# Tuning a minibinder against a SiaC family protein

The target, a SiaC family regulatory phosphoprotein domain-containing protein: MEAYRFNKTKTTPHISFDPATGIFEIKGESRPENVRTFFEPILLWIEDFFNHVKTNGINNINPIILTIQLGYFNSSSAKFIFDYILKMKHIKELGLSVTIIWVHDEGDDDMKLAGMDLSEMIEINFEFQEVRGK

The starting 94-residue minibinder: QTVVEQFIVRVELYEADPQLNPIAKELVRQLKEVDKLNPTEAELISFVRNFLQAKINKYQGDGNKEELVEKLKAMLKFSIWPIYVLFRRERRAQ

Co-folded model of the target and the binder:
């Protein structure tokens, strides 16, 4: 299955989902001018990946490490991030190994809390990483 | 922006899903009526939870509605997420 890639802009994060390596990344900031236009292809891609895993089984599919490192996201982005992580939980329920790493700046208690809330609500464990710098 | 308006904004996001659209619109309508009673945040969380749980219960066990039930469960969880974390950051970004 081909990778999904999107270059970072001032208002949208870098996206890289590569099944050939199992390395999935959402990094930057998220305040898209049109949140649906930005996120709809991302949600369609992860839905296709779910169906790929469901159809082919897990034996030849790499373990997934998803890193989410967002310095900021607005409330409309939050719904799409929630939906994306929920789909990742459903992929994990198919038996595929999935690790979710939530990265936040040191001292950014709000971003850390957002990750803790998402992990609790969706009922999937996150690994938390702190980065130095402001 | 009132506490009720913050719930309405989040519920309105679900109007884009054709399966959830009529349910989301009805919940928005009811939230506007409840606003007249000046509810607390805890009362609003309970109201939204009870409304969506009743919809879940209505369709639970119907094999033809399994996808709708899963969507409703997700909608319930996101709709009652503590608002202050998200809206505090959004207000500061303005």
């Amino acid at each position: 299955m081909e990778a999904y890639r999107f270059n970072k802009t001032k208002t949208t994060p870098h996206i890289s989902f590569d099944p050939a390596t199992g390395i999935f990344e959402i990094k930057g900031e998220s305040r898209p001018e049109n949140v649906r236009t930005f996120f709809e292809p991302i949600l369609l891609w992860i839905e296709d990946f779910f169906n790929h895993v469901k159809t082919n089984g897990i034996n030849n599919i790499n373990p997934i490490i998803l890193t989410i490192q967002l310095g900021y996201f607005n409330s409309s982005s939050a719904k799409f991030i929630f939906d994306y992580i929920l789909k990742m939980k459903h992929i994990k329920e198919l038996g595929l190994s999935v690790t979710i790493i939530w990265v936040h700046d040191e001292g950014d208690d709000d971003m850390k809390l957002a990750g803790m809330d998402l992990s609790e609500m969706i009922e999937i464990n996150f690994e938390f990483q702190e980065v130095r710098g402001k | 922006q009132t506490v009720v308006e913050q719930f309405i904004v989040r519920v309105e996001l679900y109007e884009a899903d054709p399966q959830l659209n009529p349910i989301a619109k009805e919940l928005v309508r009811q939230l506007k009526e409840v606003d007249k009673l000046n509810p607390t945040e805890a009362e609003l969380i309970s109201f939204v939870r009870n409304f969506l749980q009743a919809k879940i219960n209505k369709y639970q066990g119907d094999g033809n509605k399994e996808e709708l039930v899963e969507k409703l469960k997700a909608m319930l969880k996101f709709s009652i997420w503590p608002i202050y974390v998200l809206f505090r950051r959004e207000r500061r970004a303005q």

The target's site combined a hydrophobic patch (Ala78, Phe82, Ala114, Leu118, Met121) with a polar border of Ser75, Lys79, Asp110 and Asp117. The binder laid helix 4 across it, with its Phe78 and Trp81 on the patch, while helix 1 met target Lys79. All structures and binding outcomes here came from a model's predictions of the interface, not from measurement. Each variant was made from the best design so far, the incumbent.

## 1. R10Q and L13E

Versus the incumbent, the R10Q/L13E variant was predicted to be a far weaker binder. In helix 1, Leu13 had rested against target Lys79, while Arg10 had no steady partner. Glutamate may have spoiled that nonpolar contact, but the variant could not be placed reliably.

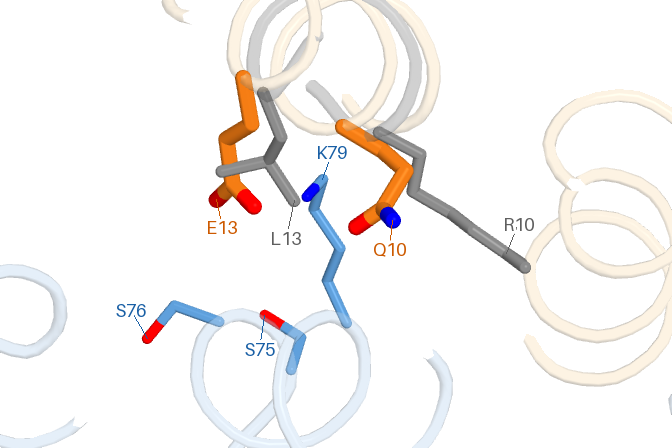
L13E and R10Q on the earlier pose near target Ser75, Ser76 and Lys79, with old side chains gray, new ones orange and target residues blue. In every panel, a dashed line is a polar contact in that particular model; a bond that most other predictions lack is treated as absent in the text.

## 2. E5Q and R10Q

In the modelled complex, E5Q/R10Q bound far less favorably than the incumbent. Both changes removed charges from helix 1. Neither position had touched the target consistently, and no trustworthy pose emerged, so contacts did not explain the loss.

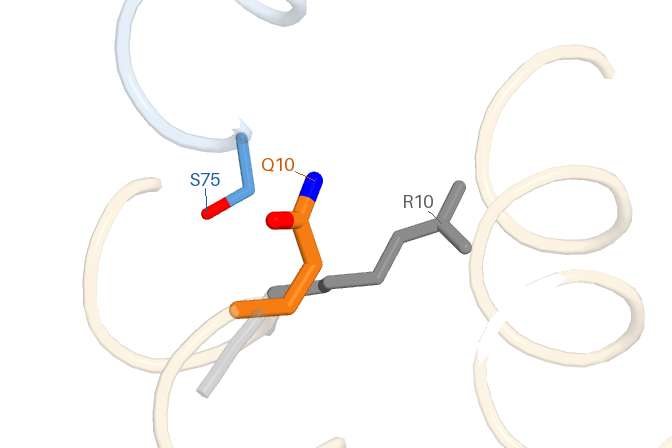
R10Q overlaid on the earlier pose, beside target Ser75.

## 3. R10Q and E66V

R10Q with E66V amounted to a large downgrade in predicted binding. The binder's Glu66, in helix 4, also lacked a steady target contact, and the new pose was uncertain. R10Q was common to the losses so far but had not been tested alone. The starting design remained the incumbent.

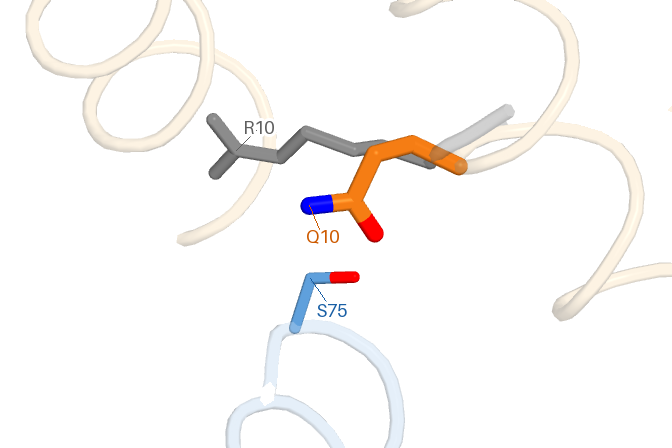
R10Q and target Ser75, shown on the earlier pose.

## 4. Q1M and P82L

The computed affinity of Q1M/P82L came out far ahead of the incumbent's. Binder residue 1, in a loop, had no lasting target contact before or after. In helix 4, Pro82 had grazed target Asp117, whereas Leu82 brushed Ala78. Proline disrupts helical hydrogen bonding, so its removal plausibly helped the helix, though neither change was isolated.

The pose shifted, bringing binder Arg10 onto target Ser75 and Ser76, while binder Trp81 lost its Met121 contact and its hydrogen bond to Asp117. Both changes were carried forward.

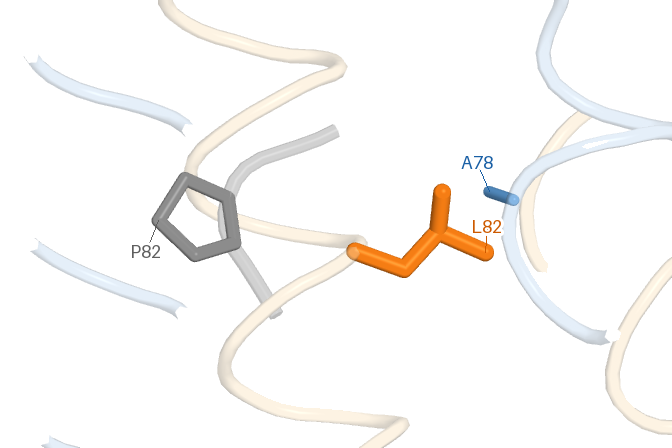
P82L near target Ala78, with the old binder laid onto the new pose.

## 5. K77P and V85G

K77P/V85G was expected to be a much weaker binder than the incumbent. Binder Lys77 had lain against target Phe82 and Met121, and Val85 had skimmed target Phe73 and Ala114. No dependable pose resulted. Proline and glycine both disfavor helices, so they may have undermined helix 4.

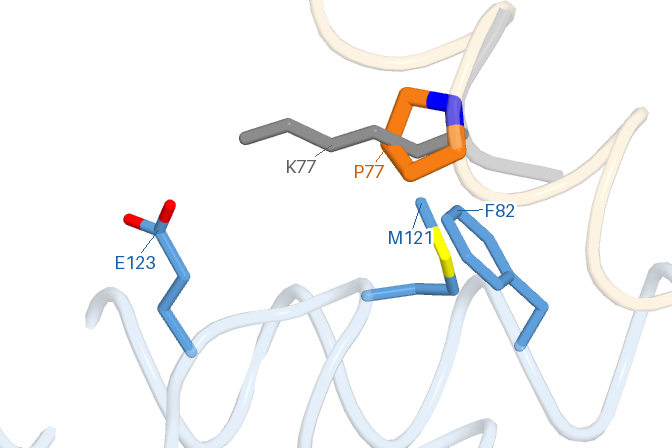
K77P on the earlier pose, with target Phe82, Met121 and Glu123.

## 6. R88L and R89F

R88L/R89F was predicted to bind much less favorably than the incumbent. In helix 4, Leu88 kept the packing against target Asp110 and Leu113 but lost arginine's salt bridge to Asp117. Binder Phe89 leaned on target Phe73, whose backbone Arg89 had hydrogen-bonded. Nonpolar contact apparently could not replace those polar links.

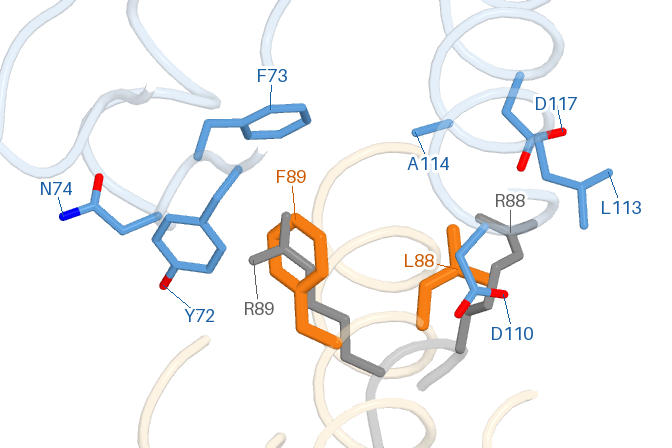
R88L and R89F among target Phe73, Asp110, Leu113 and Asp117.

## 7. F78M and R89K

F78M with R89K was a steep downgrade to modelled binding. Binder Phe78 had nestled against target Ala78, Lys79 and Phe82, and Arg89 had bonded to the target's backbone. The variant had no convincing pose. Although both changes looked conservative, losing the flat aromatic ring or arginine's hydrogen-bonding geometry could have mattered.

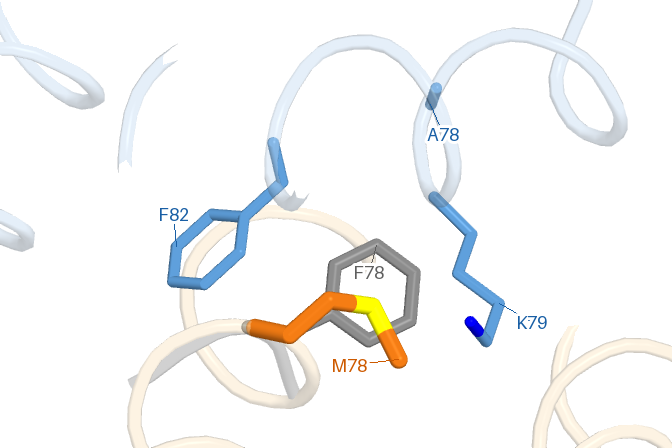
F78M with target Ala78, Lys79 and Phe82.

## 8. L13F and R92K

The predicted affinity of L13F/R92K came out about even with the incumbent's. In helix 1, the larger Phe13 retained target Lys79 and also reached Phe80. In helix 4, Lys92 preserved arginine's salt bridge to target Asp110 but not its packing. Similar chemistry seemed tolerated here, and neither change was kept.

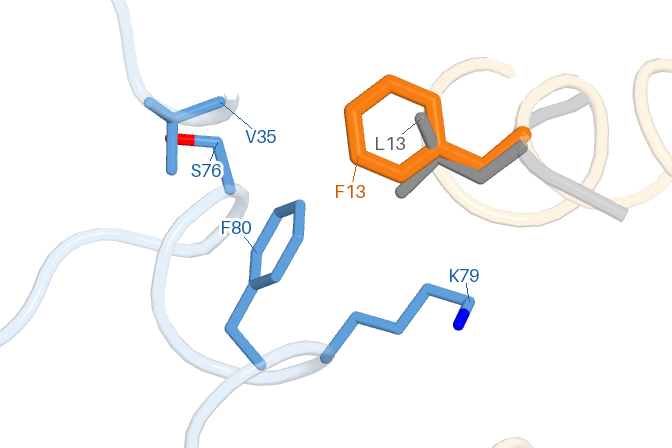
L13F beside target Val35, Ser76, Lys79 and Phe80.

## 9. A74P and R89Y

Against the incumbent, A74P/R89Y was predicted to be the weaker binder. Binder Ala74 had only brushed target Phe82 and Leu86, and proline sat more firmly on Leu86. Tyrosine at binder position 89 traded the Phe73 backbone bond for packing against target Asp110 and Ala114. That trade, or proline within helix 4, may have been responsible.

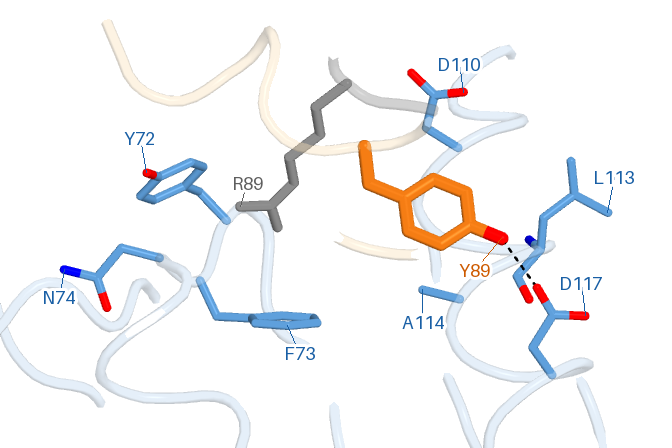
R89Y near target Phe73, Asp110 and Ala114.

## 10. R10Q and Y84K

In the computed complex, R10Q/Y84K bound more favorably than the incumbent. Binder Gln10 still touched target Ser75 but gave up arginine's hydrogen bonds there and its contact with Ser76. In helix 4, Tyr84 had pressed against target Asp117, which Lys84 only grazed.

These sparser contacts did not explain the gain, although lysine might have suited the acidic surroundings. R10Q had appeared in earlier losses, so its effect may have depended on the pose or the accompanying change. Both changes were carried forward.

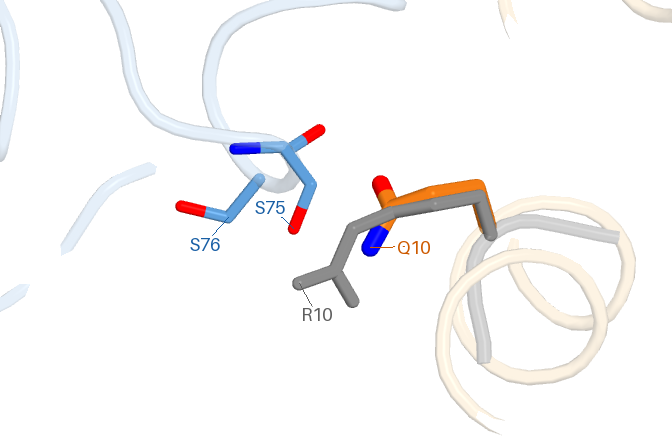
R10Q beside target Ser75 and Ser76.

## 11. W81H and L82M

W81H with L82M was a major downgrade to expected binding. Binder Trp81 had spanned target Phe73, Ala78, Phe82, Asp117 and Leu118 and hydrogen-bonded to the Ala114 backbone. Histidine reached only Asp117 and Met121. Binder residue 82 went from grazing target Ala78 to resting on Ser75, and binder Lys77 lost its packing. The smaller, more polar histidine probably covered the hydrophobic patch poorly.

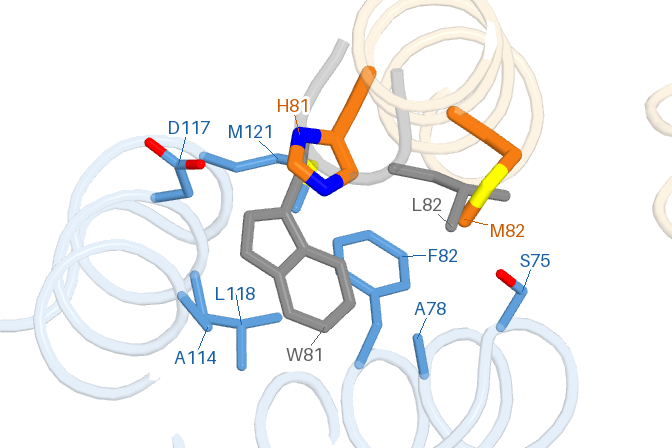
W81H and L82M with target Ser75, Ala78, Phe82, Asp117 and Met121.

## 12. Q10Y and R89M

The modelled affinity of Q10Y/R89M came out far behind the incumbent's. Binder Tyr10 added target Lys79 to the Ser75 contact, while binder Met89 met target Met111 instead of bonding to Phe73. Helix 1 gained contacts, but Lys77 and Ile80 in helix 4 left target Phe82 and Met121, respectively. The hold of helix 4 seemed to matter more.

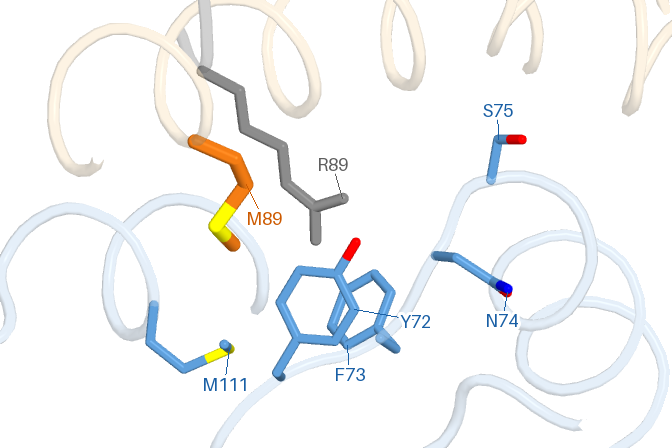
R89M near target Phe73 and Met111.

## 13. W81V and K84R

W81V/K84R was computed to be a weaker binder than the incumbent. Binder Val81 touched target Asp117, Leu118 and Met121 but lacked tryptophan's aromatic contacts and backbone hydrogen bond. Binder Arg84 formed salt bridges with target Asp117 and Glu120, where lysine had made little contact. These apparently did not make up for the missing ring.

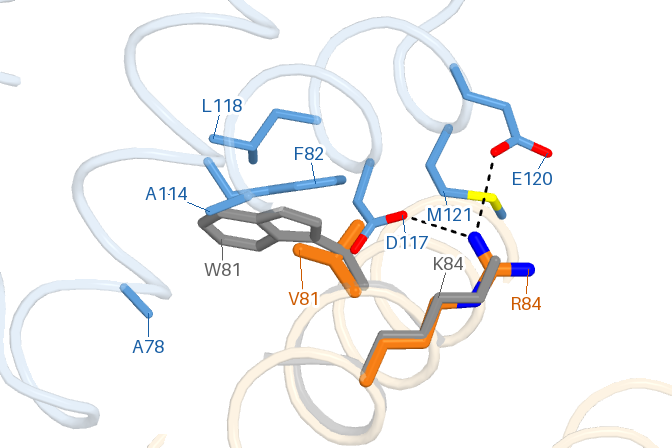
W81V and K84R among target Phe82, Asp117, Leu118, Glu120 and Met121.

## 14. Y14R and L86W

Y14R/L86W was predicted to bind the target less favorably than the incumbent did. In helix 4, Leu86 had scarcely reached target Ser75, whereas Trp86 lay against Asn74 and Ser75 and hydrogen-bonded to the latter. In helix 1, Arg14 kept tyrosine's contact with target Lys79 but set like charges together, and binder Leu13 lost that lysine. Repulsion may have outweighed the new contacts.

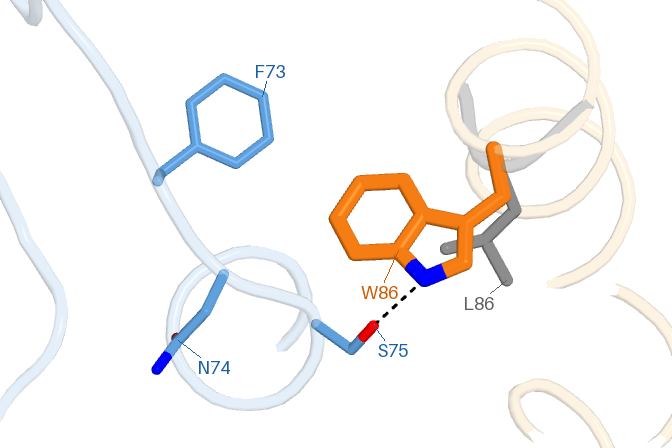
L86W beside target Phe73, Asn74 and Ser75.

## 15. I80F and K84Y

I80F with K84Y was roughly neutral for predicted binding. Binder Phe80 rested on target Met121 as isoleucine had, and the restored Tyr84 regained its packing against target Asp117. This suggested that Lys84 was not essential, although I80F could have masked a cost. The incumbent stayed.

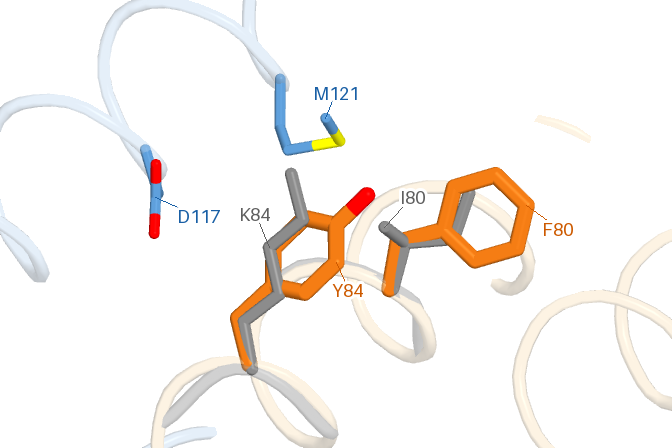
I80F and K84Y with target Asp117 and Met121.

## 16. Q6N and R92Y

The expected affinity of Q6N/R92Y came out about level with the incumbent's. In helix 1, Asn6 hydrogen-bonded to target Ser75, which glutamine had only brushed. Binder Tyr92 lost arginine's packing and salt bridge with target Asp110, but binder Arg89 formed a bridge there, perhaps compensating. Neither change was kept.

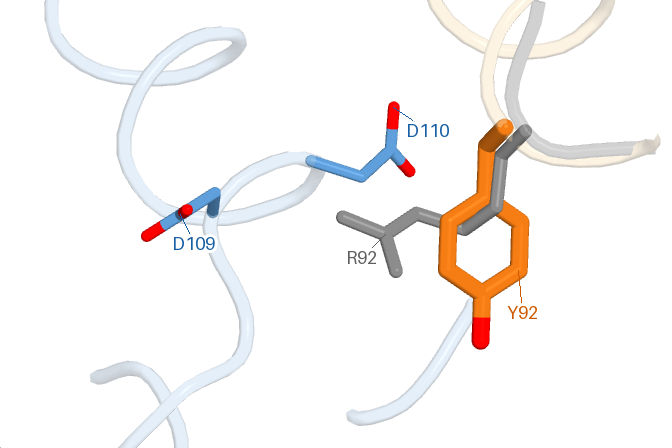
R92Y near target Asp109 and Asp110.

## What the target wanted

The best design carried Q1M, R10Q, P82L and Y84K and was predicted to bind far better than the start, with a confidently modelled interface.

Its sequence: MTVVEQFIVQVELYEADPQLNPIAKELVRQLKEVDKLNPTEAELISFVRNFLQAKINKYQGDGNKEELVEKLKAMLKFSIWLIKVLFRRERRAQ

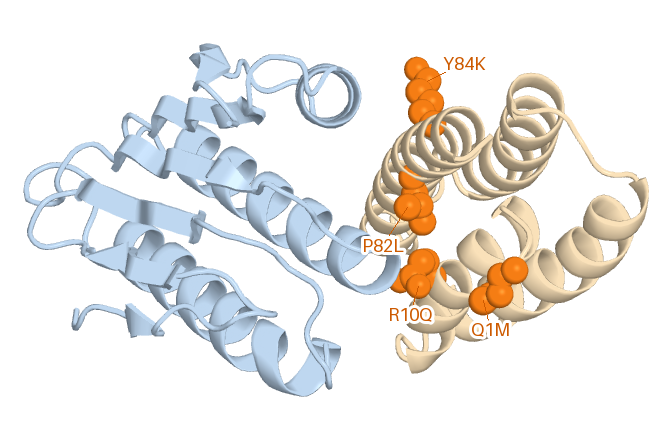
The final complex, with the target pale blue, the binder pale orange and side chains differing from the start as orange spheres.

The predictions favored an unbroken helix 4 with large aromatics, Phe78 and Trp81, on the target's hydrophobic patch, flanked by binder Lys77 and Ile80 against target Met121. Farther along that helix, they favored Arg88 pairing with target Asp117 and Arg89 bonding to the target's Phe73 backbone. Helix 1 supplied Gln10 against target Ser75 and uncharged, bulky residues at 13 and 14 against target Lys79. Binder positions 80, 84 and 92 allowed some variety.

Because changes came in pairs, these preferences remained inferences. The predictions argued against putting proline or glycine in helix 4, shrinking its Trp81, replacing its Phe78, Arg88 or Arg89, or adding charge beside target Lys79, even when new contacts appeared elsewhere.